# Substitutions in an antibody Fv modelled against a Mesomycoplasma YlxR family protein

## The starting design

The starting design was an antibody Fv directed at a YlxR family protein from Mesomycoplasma. All structures and binding outcomes described here were predicted computationally, and none was measured in an assay.

Target sequence: MKNNKSYSRKCIFTGEILEIDKLLRFTKNKSNIVIFDKDKNLQGRGSYLKNDFEIVTKALDKKSFNRSFKMNISKENYEELRKEVILFYGKN

Starting Fv: VH: EVQLVESGGGLVQPGGSLRLSCAASGFTSDDFRMHWVRQAPGKGLEWVAYIKGDGIFTSYADSVKGRFTISADTSKNTAYLQMNSLRAEDTAVYYCARIDIDDDDDDVDVDPQGFAYWGQGTLVTVSS VL: DIQMTQSPSSLSASVGDRVTITCRASQSVYRYLAWYQQKPGKAPKLLIYSASTLQSGVPSRFSGSRSGTDFTLTISSLQPEDFATYYCQQQYELPLTFGQGTKVEIK

Folding the sequences together gives this model.
């Protein structure tokens, strides 16, 4: 079956509209904690960043999820996300 | 109705500076985004710079990096292009342009966009 | 950077002709391709976005198509107001890049 299943989302930091395979997904759980959804299979409202280490890092520095999820996200949550991003890109 | 209006063009000597403005009106979103595109006389279109927000993210064409600075005052819906160390090859009509999309839910499918809105252009001439 | 190679650079045609302009991307840009019309002294006007989606208010004689990295703008029956220069543009990644343009002239 030939079917175009690609879809696009806006990168919340750059404003670029990109194919889903060029984006990283983040979601907020029931405890209002932002989770890095590496496999794009978690439930919940998603927020997307361009799959680029520098872009993701800048977005975390600028607390970009606060606007996207419409709440203040804790510093501890951003620190954890940063650690996960560094590990994801293999930058120990 | 949506409008983009450029201003600030003029004649300047090589090595000089100019500051262009692009005033936007008619947009409902506070998620400000703007591009600058230029066109040398008799030539094609060249993308120059992009800004999101009040400068949270910016990007430049290689031909202008280090010489041009894009900025914005989002309370005035206005973007600026500070052009320094101007060269003869910077002579062009400068347009501001942007896509149609307003601030939406970050978790929806969004078609790729084109520049639906353009200003009238402002002429910059760099000549001794 | 993604290069957009547009052809032809110019063409001559008569009212009523079918006109085809092509644009090739140096790498995949998916459907992130726009087409613009520009008349002398005026800003460009968006015709097509997302490779094949017609912008609101643009006549249905304009259409766009994609085959891999090759994109085509077609005017099914050229009208007097269609004599202009046409540009493609990729919107897939920064820096955004335009084709060099195709001037459509009256024969």
């Amino acid at each position: 079956m030939k079917n175009n299943k690609s879809y696009s989302r806006k990168c919340i930091f750059t404003g670029e509209i990109l194919e889903i395979d060029k984006l990283l997904r983040f979601t907020k759980n029931k405890s209002n904690i932002v989770i890095f959804d590496k496999d794009k299979n978690l439930q919940g409202r998603g927020s997307y960043l361009k799959n680029d280490f520098e872009i993701v890092t800048k977005a975390l520095d600028k607390k970009s999820f606060n606007r996207s999820f419409k709440m203040n996200i804790s510093k501890e949550n951003y620190e954890e996300l940063r650690k996960e991003v560094i590990l994801f890109y293999g930058k120990n | 109705e949506v409008q983009l209006v450029e201003s600030g063009g003029g004649l300047v000597q090589p090595g000089g500076s100019l500051r262009l403005s692009c005033a936007a009106s008619g947009f409902t979103s506070d998620d400000f985004r703007m591009h600058w595109v230029r066109q040398a006389p008799g030539k094609g279109l060249e993308w120059v710079a992009y800004i999101k927000g009040d400068g949270i993210f910016t990007s430049y064409a290689d031909s202008v990096k280090g010489r041009f600075t894009i900025s914005a005052d989002t309370s005035k819906n206005t973007a600026y292009l500070q052009m320094n160390s101007l060269r003869a090859e910077d002579t062009a009509v400068y347009y501001c342009a942007r896509i149609d999309i307003d601030d939406d839910d970050d978790d929806v499918d969004v078609d790729p966009q084109g520049f639906a809105y353009w200003g009238q252009g402002t002429l910059v001439t760099v000549s001794s | 950077d993604i290069q957009m190679t547009q052809s032809p650079s110019s063409l001559s045609a008569s009212v009523g002709d079918r006109v085809t302009i092509t644009c090739r991307a140096s790498q995949s840009v998916y459907r992130y391709l726009a087409w613009y019309q520009q008349k002398p002294g005026k800003a460009p006007k968006l015709l097509i976005y997302s490779a094949s989606t017609l912008q609101s208010g643009v006549p249905s004689r304009f259409s766009g198509s994609r085959s891999g990295t090759d994109f085509t703008l077609t005017i099914s029956s050229l009208q007097p107001e269609d004599f202009a220069t046409y540009y493609c543009q990729q919107q897939y990644e920064l820096p955004l890049t335009f084709g060099q343009g195709t001037k459509v002239e009256i024969k």

The prefixes H: and L: mark the heavy and light chains, each numbered sequentially rather than by an antibody scheme. Unprefixed residues belong to the target.

The aspartate-rich CDR-H3 lay against a basic patch formed by Arg9, Lys10 and Arg45, while H:Val110 paired its backbone with the strand at Ser8. CDR-H2 covered Phe13, Thr14 and Gly15, reaching the helical residues Ile55 and Lys62. The light chain met the stretch from Glu16 to Lys22. Each variant was compared with the working design, the best obtained up to that point.

## H:D105T and L:Y30A

H:Asp105 in CDR-H3 formed a salt bridge with Arg45, and L:Tyr30 in CDR-L1 rested against Glu19. When H:D105T and L:Y30A were introduced, predicted binding was weakened. The variant could not be placed reliably, and the loss of charge could not be separated from the loss of the ring.

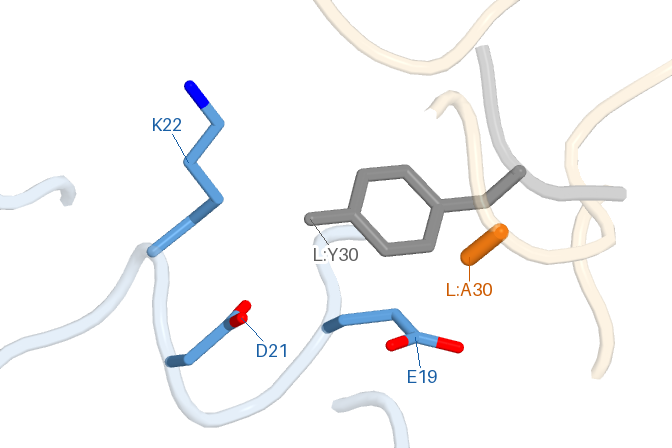
L:Y30A near Glu19, Asp21 and Lys22, with the old side chain gray, the new one orange and target residues blue. Dashes in these pictures mark polar contacts in a single prediction; the description keeps to bonds found in a majority of the models.

## H:D106E and L:R31A

H:Asp106 paired with Lys10, touched Ile12 and hydrogen-bonded to Ser68. L:Arg31 formed a hydrogen bond with Ser8 and a salt bridge with Glu19. Together, H:D106E and L:R31A greatly weakened predicted binding, leaving no dependable pose. The longer glutamate may have fitted poorly, or alanine's lack of polar bonds may have been enough.

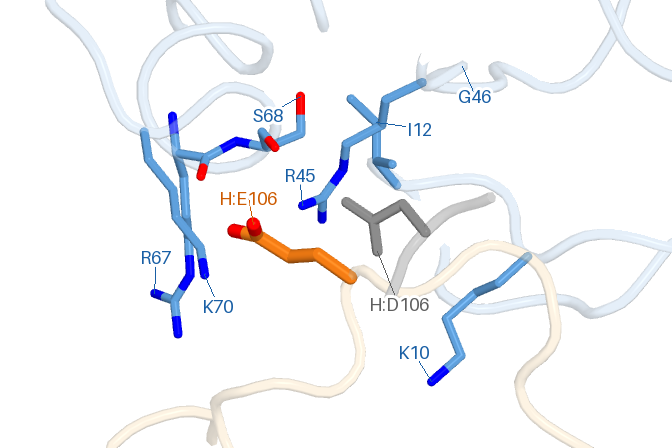
H:D106E among Lys10, Ile12, Arg45 and Ser68.

## H:R33K

H:Arg33 in CDR-H1 hydrogen-bonded to the Gly15 backbone, close to the like charge of Lys10. Once H:R33K was in the sequence, expected affinity was far lower, and the binding geometry became uncertain. Lysine kept the positive charge, so arginine's reach and hydrogen-bonding geometry probably mattered.

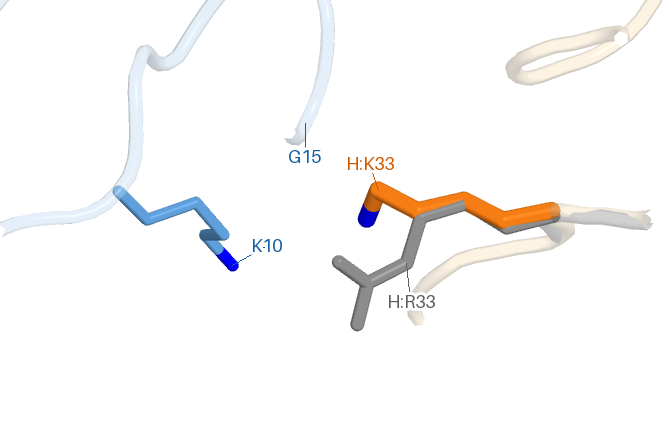
H:R33K overlaid on the earlier design's pose, beside Lys10 and Gly15.

## H:Y50I

H:Tyr50 in CDR-H2 made a hydrogen bond to the Thr14 backbone. H:Y50I was predicted to be a major setback, and no convincing complex emerged. Isoleucine lacks both the hydroxyl and the ring that positioned it, which plausibly explained the loss.

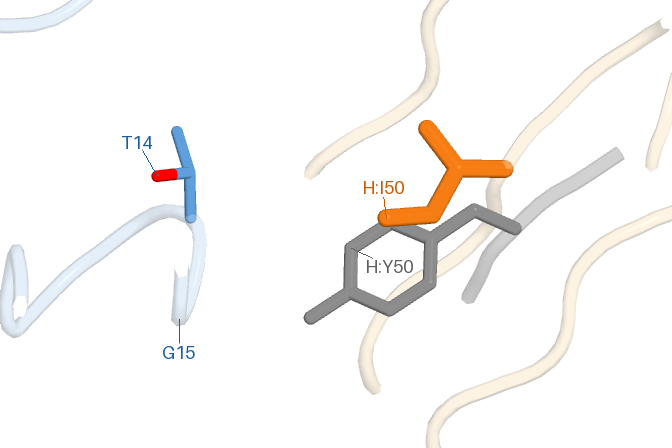
H:Y50I beside Thr14 and Gly15.

## H:D31F and H:D107T

H:Asp31 in CDR-H1 only grazed Lys10. H:Asp107 formed a salt bridge with Arg9, nestled against Arg45, Gly46 and Tyr48, and hydrogen-bonded to Tyr48 and the Gly46 backbone. When H:D31F and H:D107T were introduced, modelled binding fell sharply, with no reliable placement. Disruption of the H:Asp107 network seemed the likelier cause, although the bulky phenylalanine may have contributed.

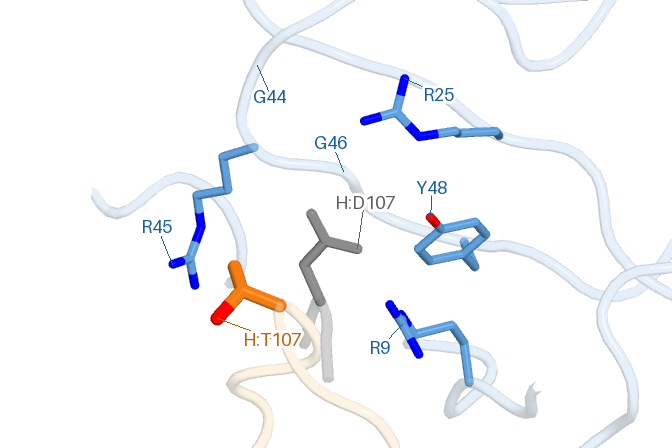
H:D107T among Arg9, Arg45, Gly46 and Tyr48.

## H:D30T

H:Asp30 in CDR-H1 formed a salt bridge with the helical Arg67. H:D30T left predicted binding about as it was. Threonine only brushed Arg67, while H:Asp103 gained a backbone hydrogen bond to Lys10. The salt bridge appeared dispensable or was compensated for, and the substitution was not retained.

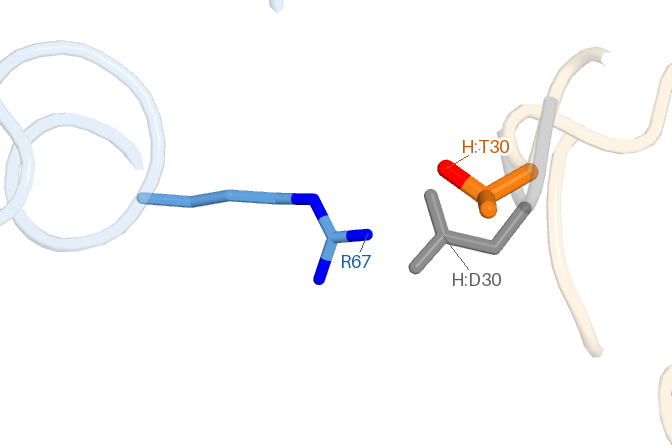
H:D30T beside Arg67.

## H:F57I and L:Y30D

H:Phe57 in CDR-H2 lay against Phe13, Thr14 and Ile55, and L:Tyr30 against Glu19. With H:F57I and L:Y30D in the sequence, expected affinity was much lower, and the pose was unresolved. Isoleucine may have covered the hydrophobic patch less well, and aspartate may have repelled Glu19, but neither effect was isolated.

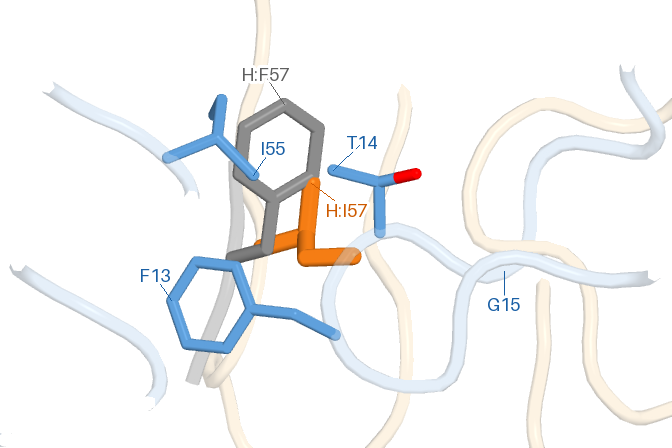
H:F57I overlaid on the earlier design's pose, near Phe13, Thr14 and Ile55.

## L:R31S

L:Arg31 in CDR-L1 bridged Ser8 and Glu19. L:R31S alone was likely a large setback for binding, and the model offered no trustworthy pose. Serine, short and uncharged, presumably could not replace the salt bridge. Loss of the arginine might therefore also have sufficed to explain the variant containing L:R31A.

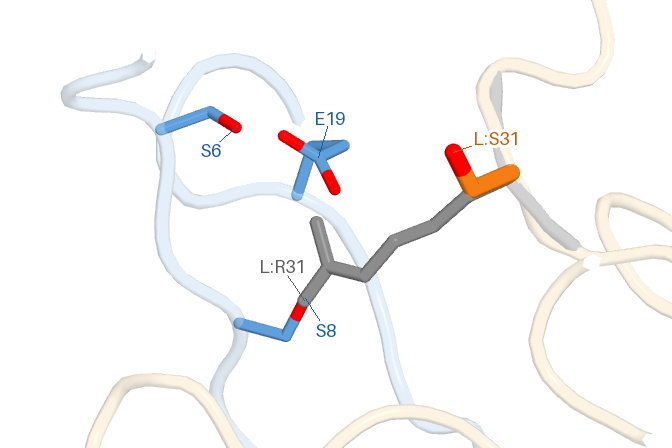
L:R31S overlaid on the earlier design's pose, near Ser6, Ser8 and Glu19.

## H:D103I and L:Y32F

H:Asp103 in CDR-H3 made marginal contact with Lys10. L:Tyr32 in CDR-L1 lay along Ile17, Leu18 and Glu19, hydrogen-bonding to Ser8 and to the side chain and backbone of Glu19. When H:D103I and L:Y32F were introduced, predicted binding was greatly improved, and this variant became the working design.

H:Ile103 settled against Lys10 and Ile17, with a backbone hydrogen bond to Lys10. L:Phe32 kept the ring's packing without the hydrogen bonds. Elsewhere, L:Tyr92 gained a backbone hydrogen bond to Lys22 and H:Lys52 approached Arg67, while L:Arg31 lost its bond to Ser8 and H:Asp107 its packing against Tyr48. Greater hydrophobic burial around Ile17 was a plausible explanation, though neither substitution could be credited alone.

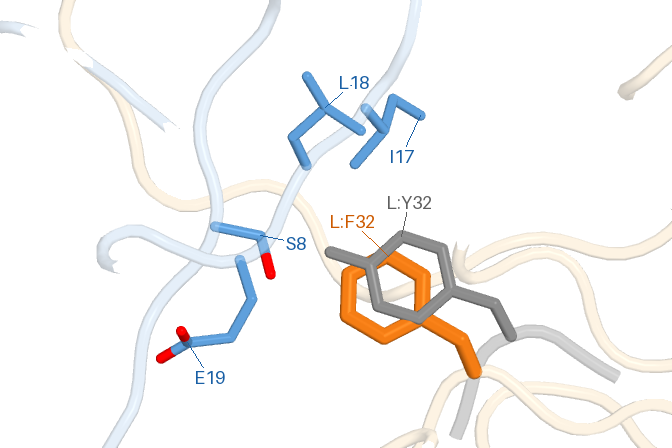
L:Y32F beside Ser8, Ile17, Leu18 and Glu19.

## H:D105I

H:Asp105 still paired with Arg45. H:D105I made little difference to modelled binding and was not kept. The isoleucine found no stable target contact, and H:Ile103 lost its packing against Lys10 and Ile17, so that packing could not fully explain the preceding gain. The salt bridge seemed expendable, pointing toward L:Y30A in the first variant, although both the background and the replacement differed.

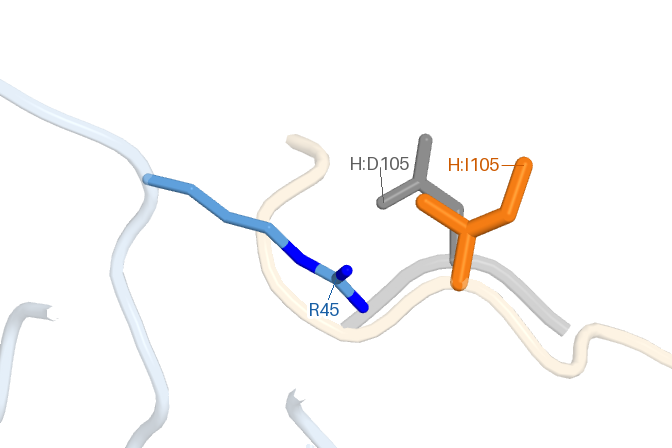
H:D105I beside Arg45.

## H:K52L and L:E93Y

H:Lys52 in CDR-H2 contacted Thr14 and Gly15 near the like-charged Arg67, and L:Glu93 in CDR-L3 formed a salt bridge with Lys22. Once H:K52L and L:E93Y were present, expected affinity was far lower.

Leucine retained the contacts with Thr14 and Gly15, and L:Tyr93 lay against Leu18 and Lys50. L:Tyr92 gained contact with Leu18 but lost its backbone bond to Lys22. H:Phe57 left Ile55, H:Gln113 left Ile17, and H:Arg33 neared Lys10. These scattered changes suggested a less favorable seating, attributable to either substitution or both.

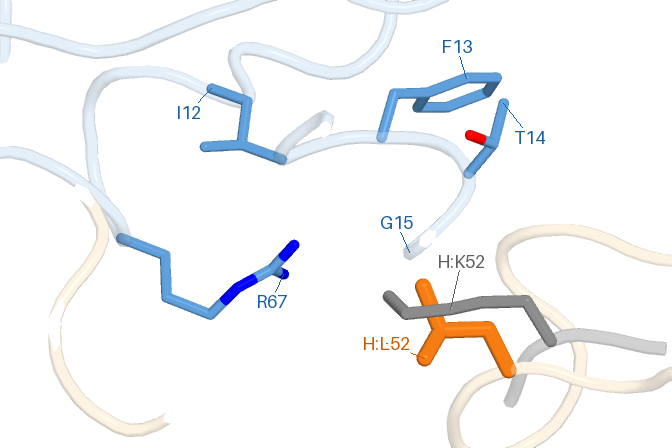
H:K52L near Phe13, Thr14, Gly15 and Arg67.

## H:V108D and L:L94N

H:Val108 in CDR-H3 skimmed Ser8 and Arg9, and L:Leu94 in CDR-L3 rested on Glu16. H:V108D with L:L94N was likely a wash for binding and was not carried forward. Both new residues touched those same partners only lightly. H:Asp106 switched from Lys10 to Arg45, which H:Asp105 released, and H:Asp109 paired with Arg9. H:Val110 gained a backbone bond to Ser8, while H:Phe57 lost Phe13. The acidic loop apparently exchanged partners without net benefit.

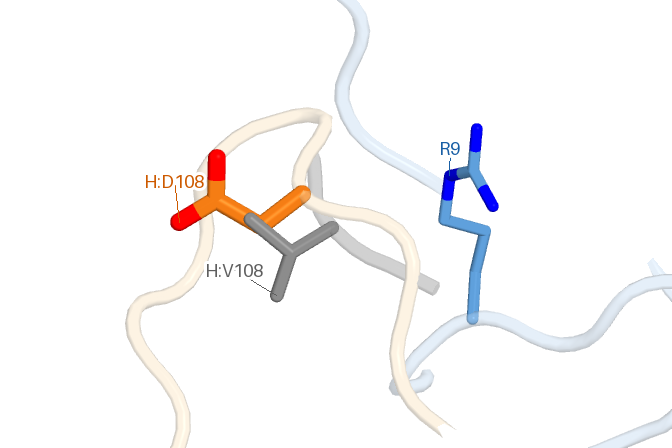
H:V108D beside Arg9.

## H:F57L and H:I99L

H:Phe57 covered Phe13, Thr14 and Ile55, whereas H:Ile99 in CDR-H3 scarcely reached Ile17. When H:F57L and H:I99L were introduced, predicted binding was severely weakened, and no credible pose remained. As with H:F57I, an aliphatic replacement accompanied a large loss, suggesting a preference for the ring, although both variants carried another substitution.

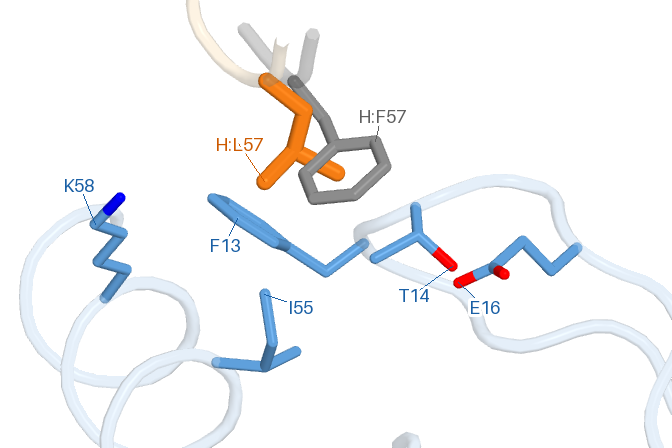
H:F57L near Phe13, Thr14 and Ile55.

## H:D111E and L:Y30S

H:Asp111 in CDR-H3 lightly touched Ile17, and L:Tyr30 still rested against Glu19. H:D111E and L:Y30S together strengthened predicted binding, and both entered the working design.

H:Glu111 remained peripheral, but L:Ser30 hydrogen-bonded to Glu19. H:Lys52 moved away from Arg67, H:Arg33 approached Lys10, and L:Tyr92 lost its backbone bond to Lys22. Unlike the alanine and aspartate tried earlier, serine offered a neutral donor to the carboxylate, which may have helped, though its effect was not isolated.

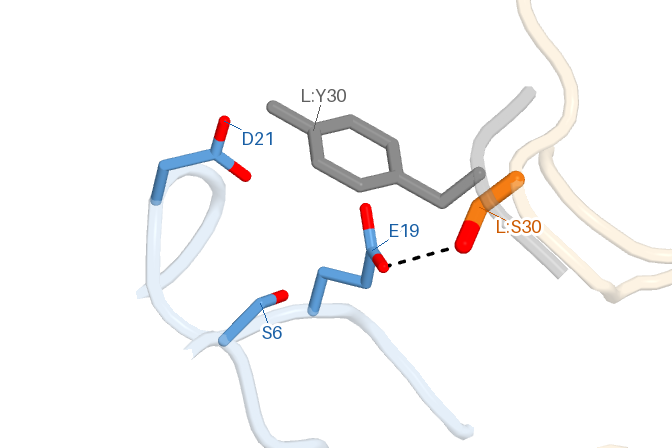
L:Y30S near Ser6, Glu19 and Asp21.

## H:K52Y

H:Lys52 now lay across Phe13, Thr14 and Gly15. Once H:K52Y was in the sequence, expected affinity was higher, and the substitution was retained. Tyrosine preserved those contacts and added a hydrogen bond to Lys10, although L:Glu93 lost its salt bridge with Lys22. The ring probably suited the loop surface while removing a positive charge from basic surroundings. Leucine had also removed that charge but could form no such bond.

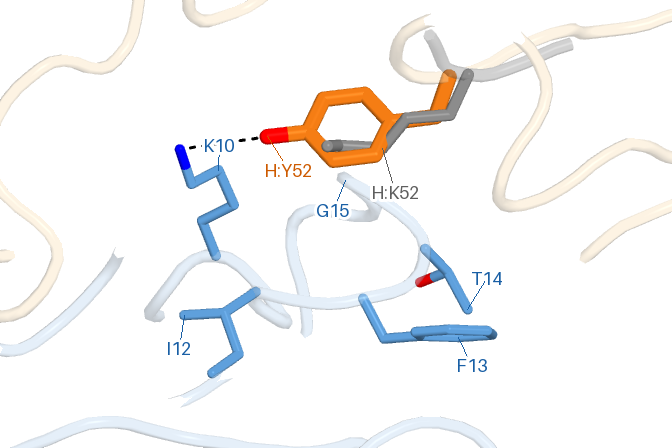
H:K52Y beside Lys10, Phe13, Thr14 and Gly15.

## The final design and the target's preferences

The best design combined H:K52Y, H:D103I, H:D111E, L:Y30S and L:Y32F. It had a confidently modelled interface and was predicted to bind far better than the starting Fv.

Final Fv: VH: EVQLVESGGGLVQPGGSLRLSCAASGFTSDDFRMHWVRQAPGKGLEWVAYIYGDGIFTSYADSVKGRFTISADTSKNTAYLQMNSLRAEDTAVYYCARIDIDIDDDDVDVEPQGFAYWGQGTLVTVSS VL: DIQMTQSPSSLSASVGDRVTITCRASQSVSRFLAWYQQKPGKAPKLLIYSASTLQSGVPSRFSGSRSGTDFTLTISSLQPEDFATYYCQQQYELPLTFGQGTKVEIK

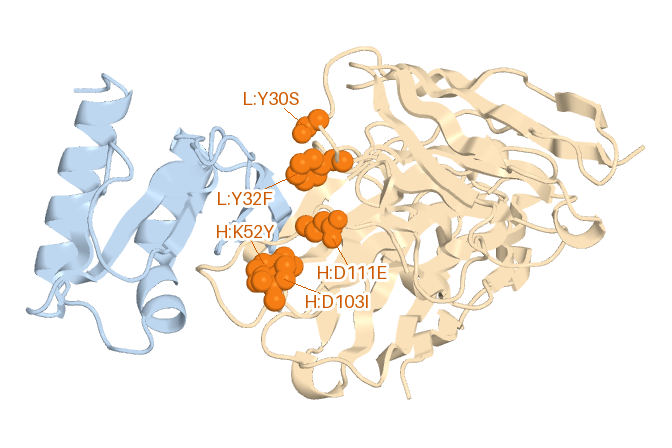
The final complex, with the target pale blue, the binder pale orange and side chains that differ from the start as orange spheres.

The predictions favored aromatic residues around the Phe13–Gly15 loop: H:Tyr50 and H:Tyr52, which also supplied hydrogen bonds, and probably H:Phe57. Arginine was preferred at H:33 for the Gly15 backbone. The basic patch appeared to suit H:Asp106 and H:Asp107, although neither was changed alone. Around Ile17, the nonpolar H:Ile103 and L:Phe32 were favored as a pair, and Glu19 accommodated a small hydrogen-bond donor at L:30.

The predictions argued against aliphatic replacements for the CDR-H2 rings, lysine at H:33 and shortening L:Arg31, even though that arginine was not a prominent contact in the final model. The salt bridges from H:Asp30 and H:Asp105 could each be given up at little predicted cost, and the variant with extra negative charge at H:108 offered no gain.